Minibinder mutations against a bacterial cupin

A tryptophan stands out among the strand residues of this site on a bacterial Cupin type-2 domain-containing protein, in the company of leucines, isoleucines and tyrosines. All structures and binding effects described here are computed estimates, which only experiments could confirm.

Target sequence: MIAASIFDLPELIPDREILEILAQSQAIRLERIISTGQTTPRGQWYDQSEFEWVILLQGFAEISYEDGSQVNLQAGDYLLILPHQKHRVEFTSNNPPCIWLAIHYR

Starting binder sequence: SNQNPDEPTEKEITLMAAIEVMEELIDELKYNPDFIVFFPSRESLIEIFKGVKEYLERELEEEERRRRARKRRQ

Predicted structure:
């Protein structure tokens, strides 16, 4: 076993987001997300019951909220998404790919 | 939101909360056998989150430094 880096990408990256559960308990779910240009489908919103703390570790992205606000993210930028705070991904970079680390908790 | 240079900025508050979440996550990995690790390994995840925590701590220090620089200009 070689120690893995959060920046290590799979050899093949499909045309959809890769969402990998890294670890979880009853209280915390930890995911790595790899995006390569994917966005939230038109007319759709993410609406979740958990807190989500998410950091963009690589790439560029844009997130918008139902209230019309939006945020541009670069590597090192993070968000705290509150329960039921509707949001959508407007843009993710493909070169370089976006690498996200997301923590879901209650 | 308050721009008072003697009080933490919103970014500082968010960074402090994120660091606390990392500490809790690292503790869960170390001490909670019900925290199931799927990939890559428990030890690797601990090292990854220590790195994330260190990154966030450096970001917090930078934001504090920027806030103090604004205070000196006043």
């Amino acid at each position: 076993m070689i120690a893995a880096s959060i920046f290590d990408l799979p050899e093949l990256i499909p045309d959809r987001e890769i969402l990998e559960i890294l670890a979880q308990s009853q209280a915390i779910r930890l995911e790595r997300i790899i995006s390569t240009g994917q966005t939230t489908p038109r007319g759709q919103w993410y609406d979740q019951s958990e807190f989500e703390w998410v950091i963009l570790l690589q790439g560029f992205a844009e997130i918008s909220y139902e209230d019309g606000s939006q945020v541009n993210l670069q590597a090192g930028d993070y968000l705290l998404i509150l329960p039921h705070q509707k949001h959508r991904v407007e843009f993710t970079s493909n070169n370089p790919p976006c690498i996200w680390l997301a923590i879901h908790y209650r | 939101s308050n721009q008072n240079p003697d009080e933490p900025t919103e970014k500082e508050i968010t960074l402090m909360a994120a660091i606390e979440v990392m500490e809790e996550l690292i503790d869960e990995l170390k001490y909670n056998p019900d925290f199931i690790v799927f990939f890559p390994s428990r030890e690797s995840l601990i090292e990854i989150f220590k790195g994330v925590k260190e990154y966030l701590e450096r970001e917090l220090e930078e934001e504090e430094r920027r806030r103090r620089a604004r205070k000196r200009r006043q």

The 74-residue binder meets the target with two helices and the loop between them. Helix 1 covers the tryptophan, target W53, while the loop makes backbone hydrogen bonds with target L22 and Q24, and helix 2 rests on target L30, Y78 and L101. Each mutant is built on the baseline, meaning the best design so far, and compared with it. All mutations are in the binder.

1. Q: What does F39→L, in the loop, do to the starting design? A: Predicted affinity decreases. F39 lies against target L22 and shares a backbone hydrogen bond with it. Leucine has the same backbone groups, which points to the side chain as the cause, but the mutant cannot be placed reliably enough to show what is lost.

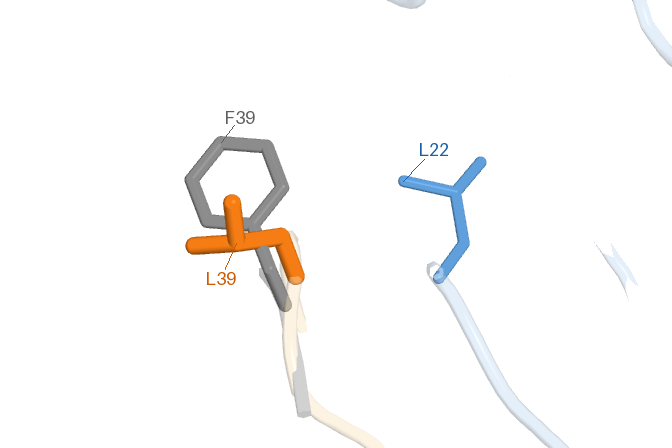
Binder F39→L beside target L22, with the old side chain gray, the new one orange and target residues blue. Dashes in these pictures mark polar contacts in a single prediction; a bond that most other predictions lack is treated as absent in the text.

2. Q: How does the loop mutation P40→V fare? A: It is inferior by the score. P40 sits against target A4, whereas the valine mutant's position on the target is uncertain. Proline restricts its own backbone, so it may help shape the loop in a way valine cannot.

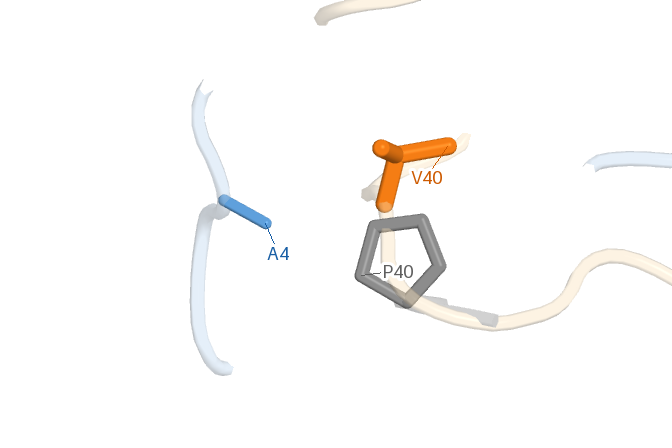
Binder P40→V beside target A4.

3. Q: What follows from combining T14→F in helix 1, F39→L in the loop and S44→M in helix 2? A: Predicted affinity decreases. In the baseline, T14 grazes target Y78, F39 meets target L22 and S44 has no lasting partner. The mutant gives no dependable model. F39→L is unfavorable alone and may account for the loss, leaving the other two mutations unjudged.

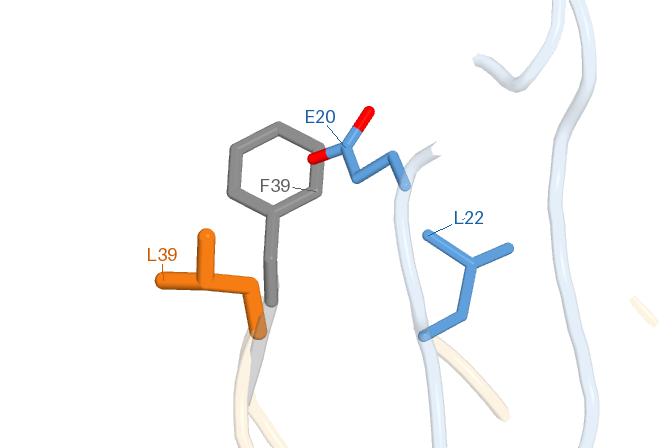
Binder F39→L with target E20 and L22.

4. Q: What is the effect of F49→L in helix 2? A: Predicted affinity increases greatly, and this mutant becomes the baseline. F49 presses on target L30 and L101, which leucine only brushes. Binder I48, V52 and L56 gain contacts with target A4, L57 and I55 respectively, although binder V21 loses target Y105. The smaller hydrophobic side chain may let the rest of the helix settle onto the target.

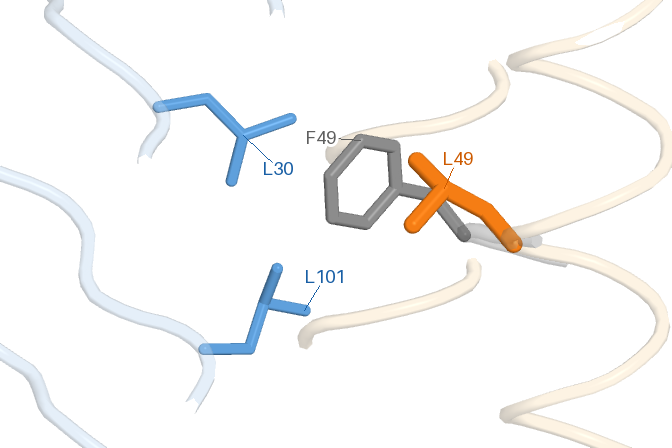
Binder F49→L with target L30 and L101.

5. Q: How do E24→Q in helix 1, F35→M in the loop and I48→F in helix 2 perform together? A: The mutant is far superior by the score, and all three mutations enter the baseline. Binder Q24 lightly meets target A27 and I28, where glutamate has no steady contact. M35 keeps target A23, Q24 and S25 but gives up I28. F48 retains target I6 and trades A4 for F7 and L57, plausibly filling that hydrophobic patch better. The whole binder also shifts, and no single mutation can take the credit.

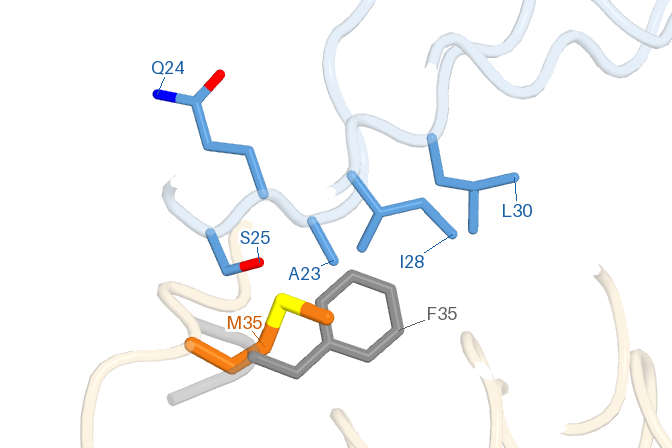
Binder F35→M with target A23, Q24, S25, I28 and L30.

6. Q: What happens with D34→L and I36→S in the loop, plus Y55→S in helix 2? A: Predicted affinity decreases sharply. In the baseline, D34 skims target Q24 and S25, and I36 pairs its backbone with that of target Q24. Y55 lies on target I55, G76 and Y78 and hydrogen-bonds to the G76 backbone. Serine is probably too short to replace that tyrosine, but the mutant's placement is unresolved and the mutations are not separated.

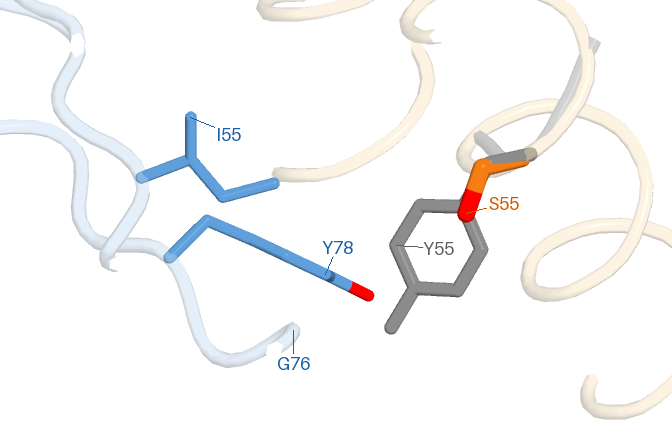
Binder Y55→S, overlaid on the baseline's pose, with target I55, G76 and Y78.

7. Q: Where does a mutant with I36→V in the loop and S44→Q and F48→Y in helix 2 stand? A: By the score, it is far inferior. V36 preserves the backbone bond to target Q24, and position 44 remains peripheral. Y48 meets target S5 and I6 instead of I6, F7 and L57, while binder F39 and P40 lose contacts along target residues 4 to 6. The added hydroxyl may suit the hydrophobic patch poorly, though it is not tested alone.

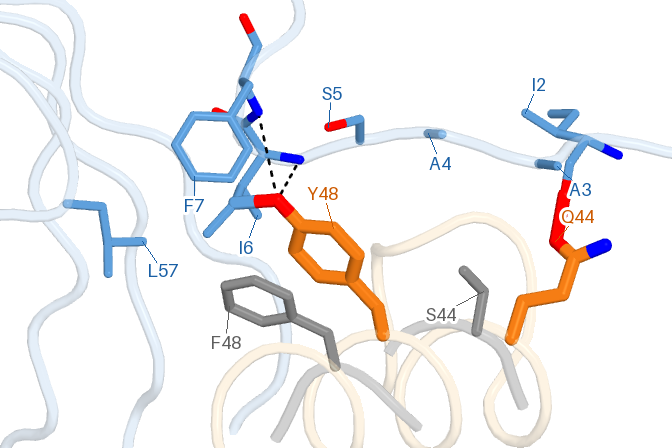
Binder F48→Y and S44→Q with target I2 through F7 and L57.

8. Q: What comes of L45→W in helix 2? A: There is a large decrease in predicted affinity. Tryptophan keeps leucine's contacts with target L22 and L30 and adds L101, but binder F39 no longer rests on target S5, I6 or L22. The bulky ring seems to gain its extra contact at the loop's expense.

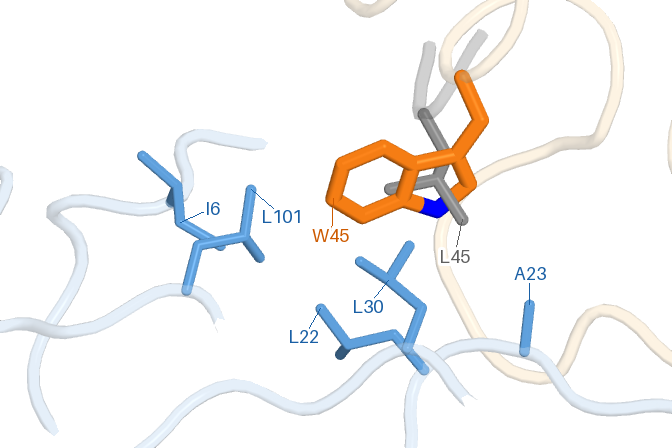
Binder L45→W with target I6, L22, A23, L30 and L101.

9. Q: How does the design respond to M35→N in the loop? A: Its predicted affinity decreases steeply. M35 stretches along target A23, Q24 and S25, and no trustworthy arrangement emerges with asparagine. A short polar side chain probably cannot supply the same cover beside the paired backbones.

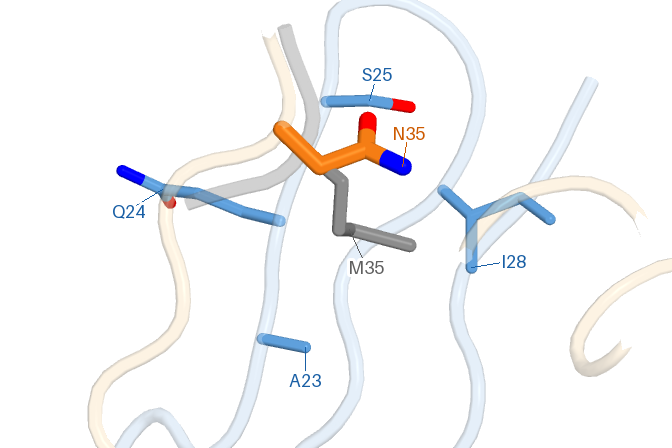
Binder M35→N with target A23, Q24, S25 and I28.

10. Q: What results from A18→S in helix 1 with L45→R and E59→S in helix 2? A: This mutant is far inferior by the score. In the baseline, A18 touches target W53, L45 meets target L22 and L30, and E59 hydrogen-bonds to target Y78. Putting a charge against two leucines is a likely cost, but the new contacts are uncertain and any of the mutations could contribute.

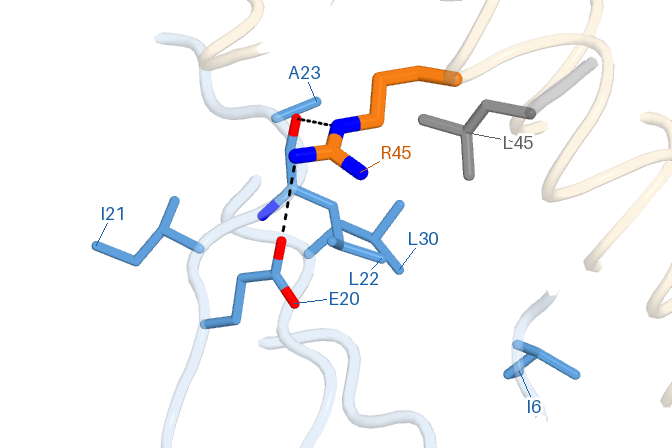
Binder L45→R with target I6, E20 through A23, and L30.

11. Q: What about N32→G and F38→I in the loop, together with L49→R in helix 2? A: Predicted affinity decreases greatly. Beforehand, N32 just reaches target S25, F38 spans target I21, L22 and Q24 with a backbone bond to L22, and L49 meets target L30. The mutant has no well-defined placement. Lost aromatic cover and a charge on a nonpolar surface are both plausible causes, neither of them isolated.

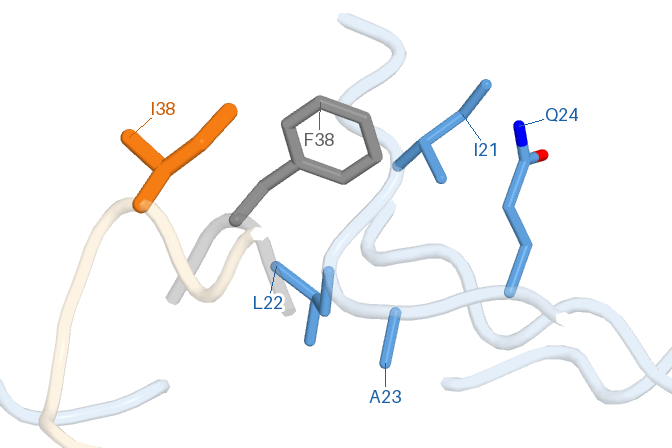
Binder F38→I, overlaid on the baseline's pose, with target I21 through Q24.

12. Q: How does L25→W in helix 1 compare with the baseline? A: It proves far inferior by the score. L25 nestles against target I28, L30 and I103. Tryptophan may be too large for this aliphatic cluster, although the modelled complex is too uncertain to demonstrate a clash.

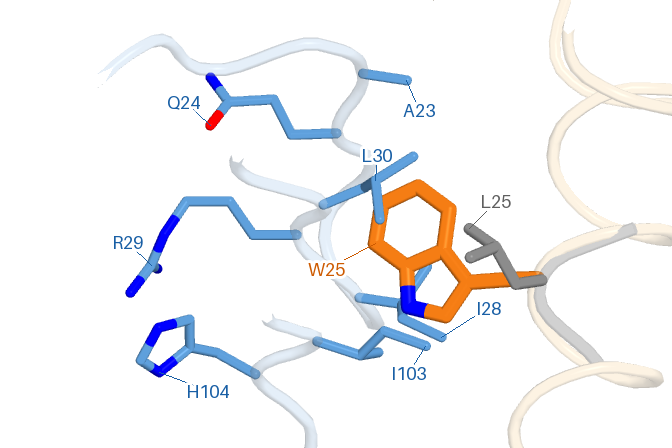
Binder L25→W, overlaid on the baseline's pose, with target residues including I28, L30 and I103.

13. Q: What does M22→L in helix 1 do? A: Predicted affinity is essentially unchanged, and the baseline keeps methionine. M22 contacts target W53 and I103, while leucine reaches only I103. Binder V52 picks up a contact with the tryptophan, which may compensate.

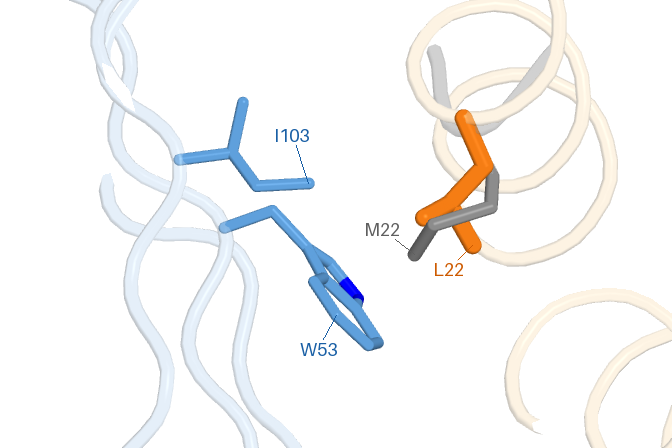
Binder M22→L with target W53 and I103.

14. Q: What is the outcome of F39→G in the loop? A: The mutant is inferior by the score. F39 covers target A4, S5, I6 and L22 and makes a backbone bond with L22. Glycine retains only a glancing contact with that leucine, and binder F38 and F48 lose target Q24 and F7 respectively. Added flexibility may loosen both the backbone pairing and its surroundings.

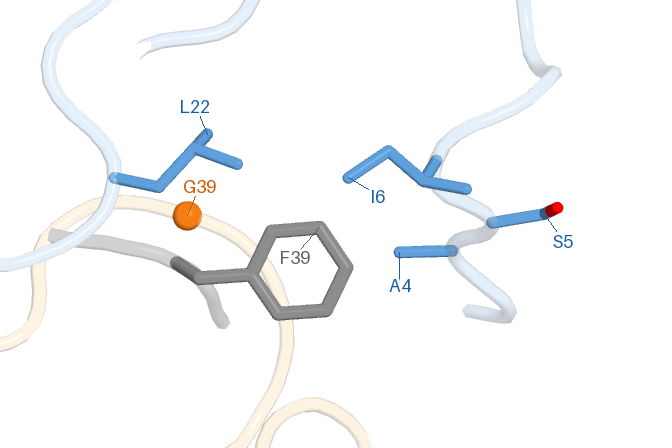
Binder F39→G with target A4, S5, I6 and L22.

15. Q: How do A18→W in helix 1, M35→S in the loop and L56→K in helix 2 fare as a set? A: Predicted affinity decreases markedly. W18 extends beyond target W53 to I55 and Y78, while binder M22 loses target W53 and I103. S35 only skims the stretch that methionine covers. K56 leaves target W53, keeps Y78 and hydrogen-bonds to the G76 backbone. The new contacts apparently fail to repay the lost packing, though each mutation's share is unknown.

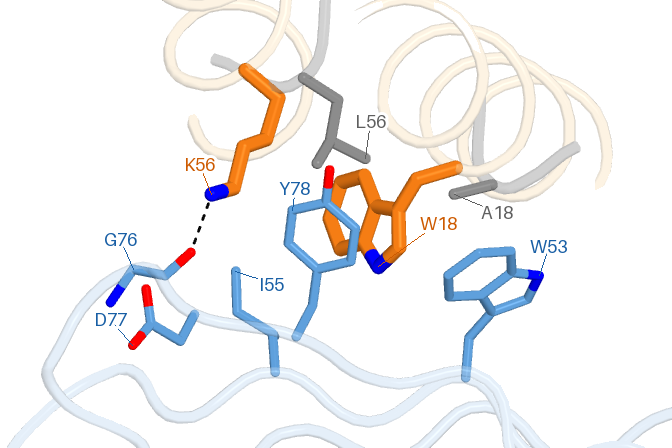
Binder L56→K and A18→W with target W53, I55, G76, D77 and Y78.

16. Q: What happens with L45→M in helix 2? A: By the score, the mutant is far inferior. Methionine touches target L22 and L30 just as leucine does, so its own contacts do not explain the loss. Nearby, binder F39 loses target S5 and I6, and binder F48 exchanges target F7 for L101. As with tryptophan here, the neighbors are disturbed, suggesting that leucine's branched shape supports them.

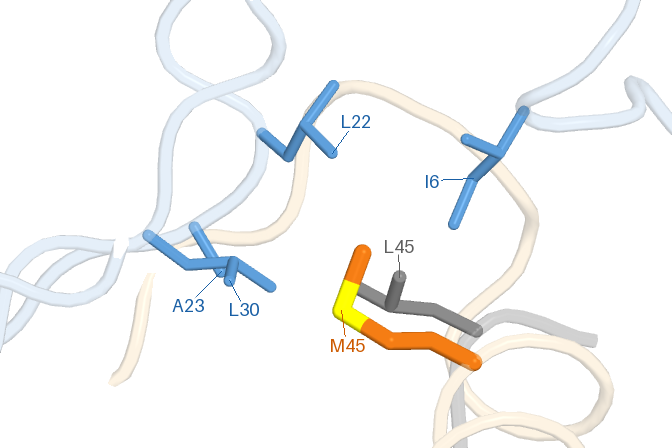
Binder L45→M with target I6, L22, A23 and L30.

17. Q: What is the effect of A18→G in helix 1? A: Predicted affinity increases, and the mutation joins the baseline. Alanine rests on target W53, which glycine scarcely touches. Binder T14 gains a backbone hydrogen bond to target W53 and a contact with target L79, and binder K11 reaches target Y78, although binder M22 loses target I103. Glycine usually destabilizes helices, but removing the methyl group may let this one fit more closely around the tryptophan.

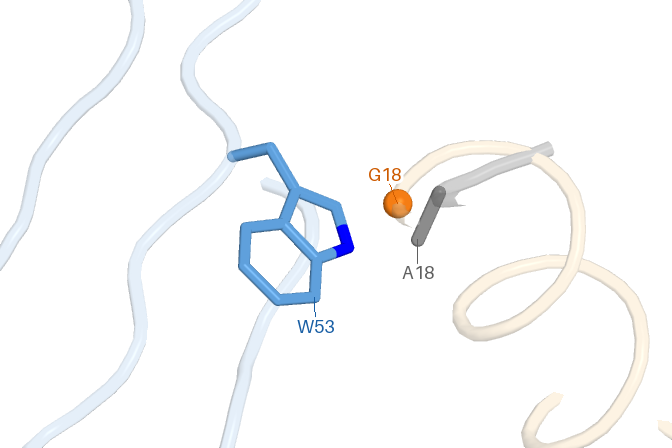
Binder A18→G beside target W53.

18. Q: How does F39→N in the loop fare? A: It is about level by the score, so F39 stays. Asparagine gives up the ring's packing against target A4, S5, I6 and L22, but keeps the backbone bond to L22 and adds a hydrogen bond to target E20. This polar contact, unavailable to a leucine side chain or to glycine, may offset the loss, though those mutants come from earlier baselines.

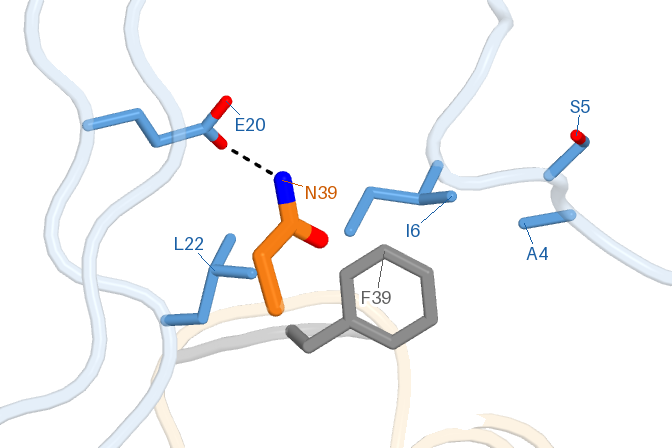
Binder F39→N with target A4, S5, I6, E20 and L22.

The best design overall is mutant 17, which carries A18→G, E24→Q, F35→M, I48→F and F49→L. Its predicted affinity is far above that of the start, and its interface is modelled with confidence.

Final binder sequence: SNQNPDEPTEKEITLMAGIEVMEQLIDELKYNPDMIVFFPSRESLIEFLKGVKEYLERELEEEERRRRARKRRQ

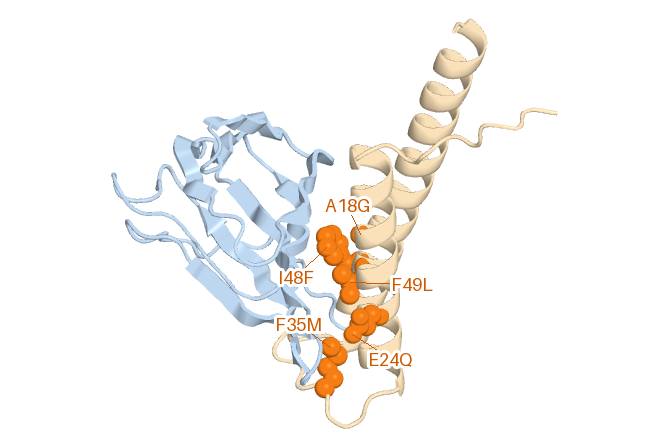
The whole final complex, with the target pale blue, the binder pale orange and side chains that differ from the start as orange spheres.

In helix 1, the predictions favor leaving room for target W53, with glycine at binder position 18 and hydrophobic residues at 21 and 22, the latter accepting methionine or leucine. They prefer leucine to tryptophan at position 25, against target I28, L30 and I103.

In the loop, they favor backbone pairing with target L22 and Q24 through binder positions 36, 38 and 39, along with methionine rather than a short polar residue at 35 and proline at 40. Position 39 can offer either phenylalanine for packing or asparagine for hydrogen bonding, whereas leucine and glycine fall short.

In helix 2, the clearest predicted preferences are for leucine at both 45 and 49, facing target L30. Evidence from combined mutations also supports binder F48 on the patch around target I6 and L57, and binder Y55, L56 and E59 around target G76 and Y78. The predictions argue against tryptophan or methionine at 45, phenylalanine at 49 and, less certainly, arginine at either. Overall, they favor side chains that fit without displacing their neighbors, even when a larger one would touch more of the target.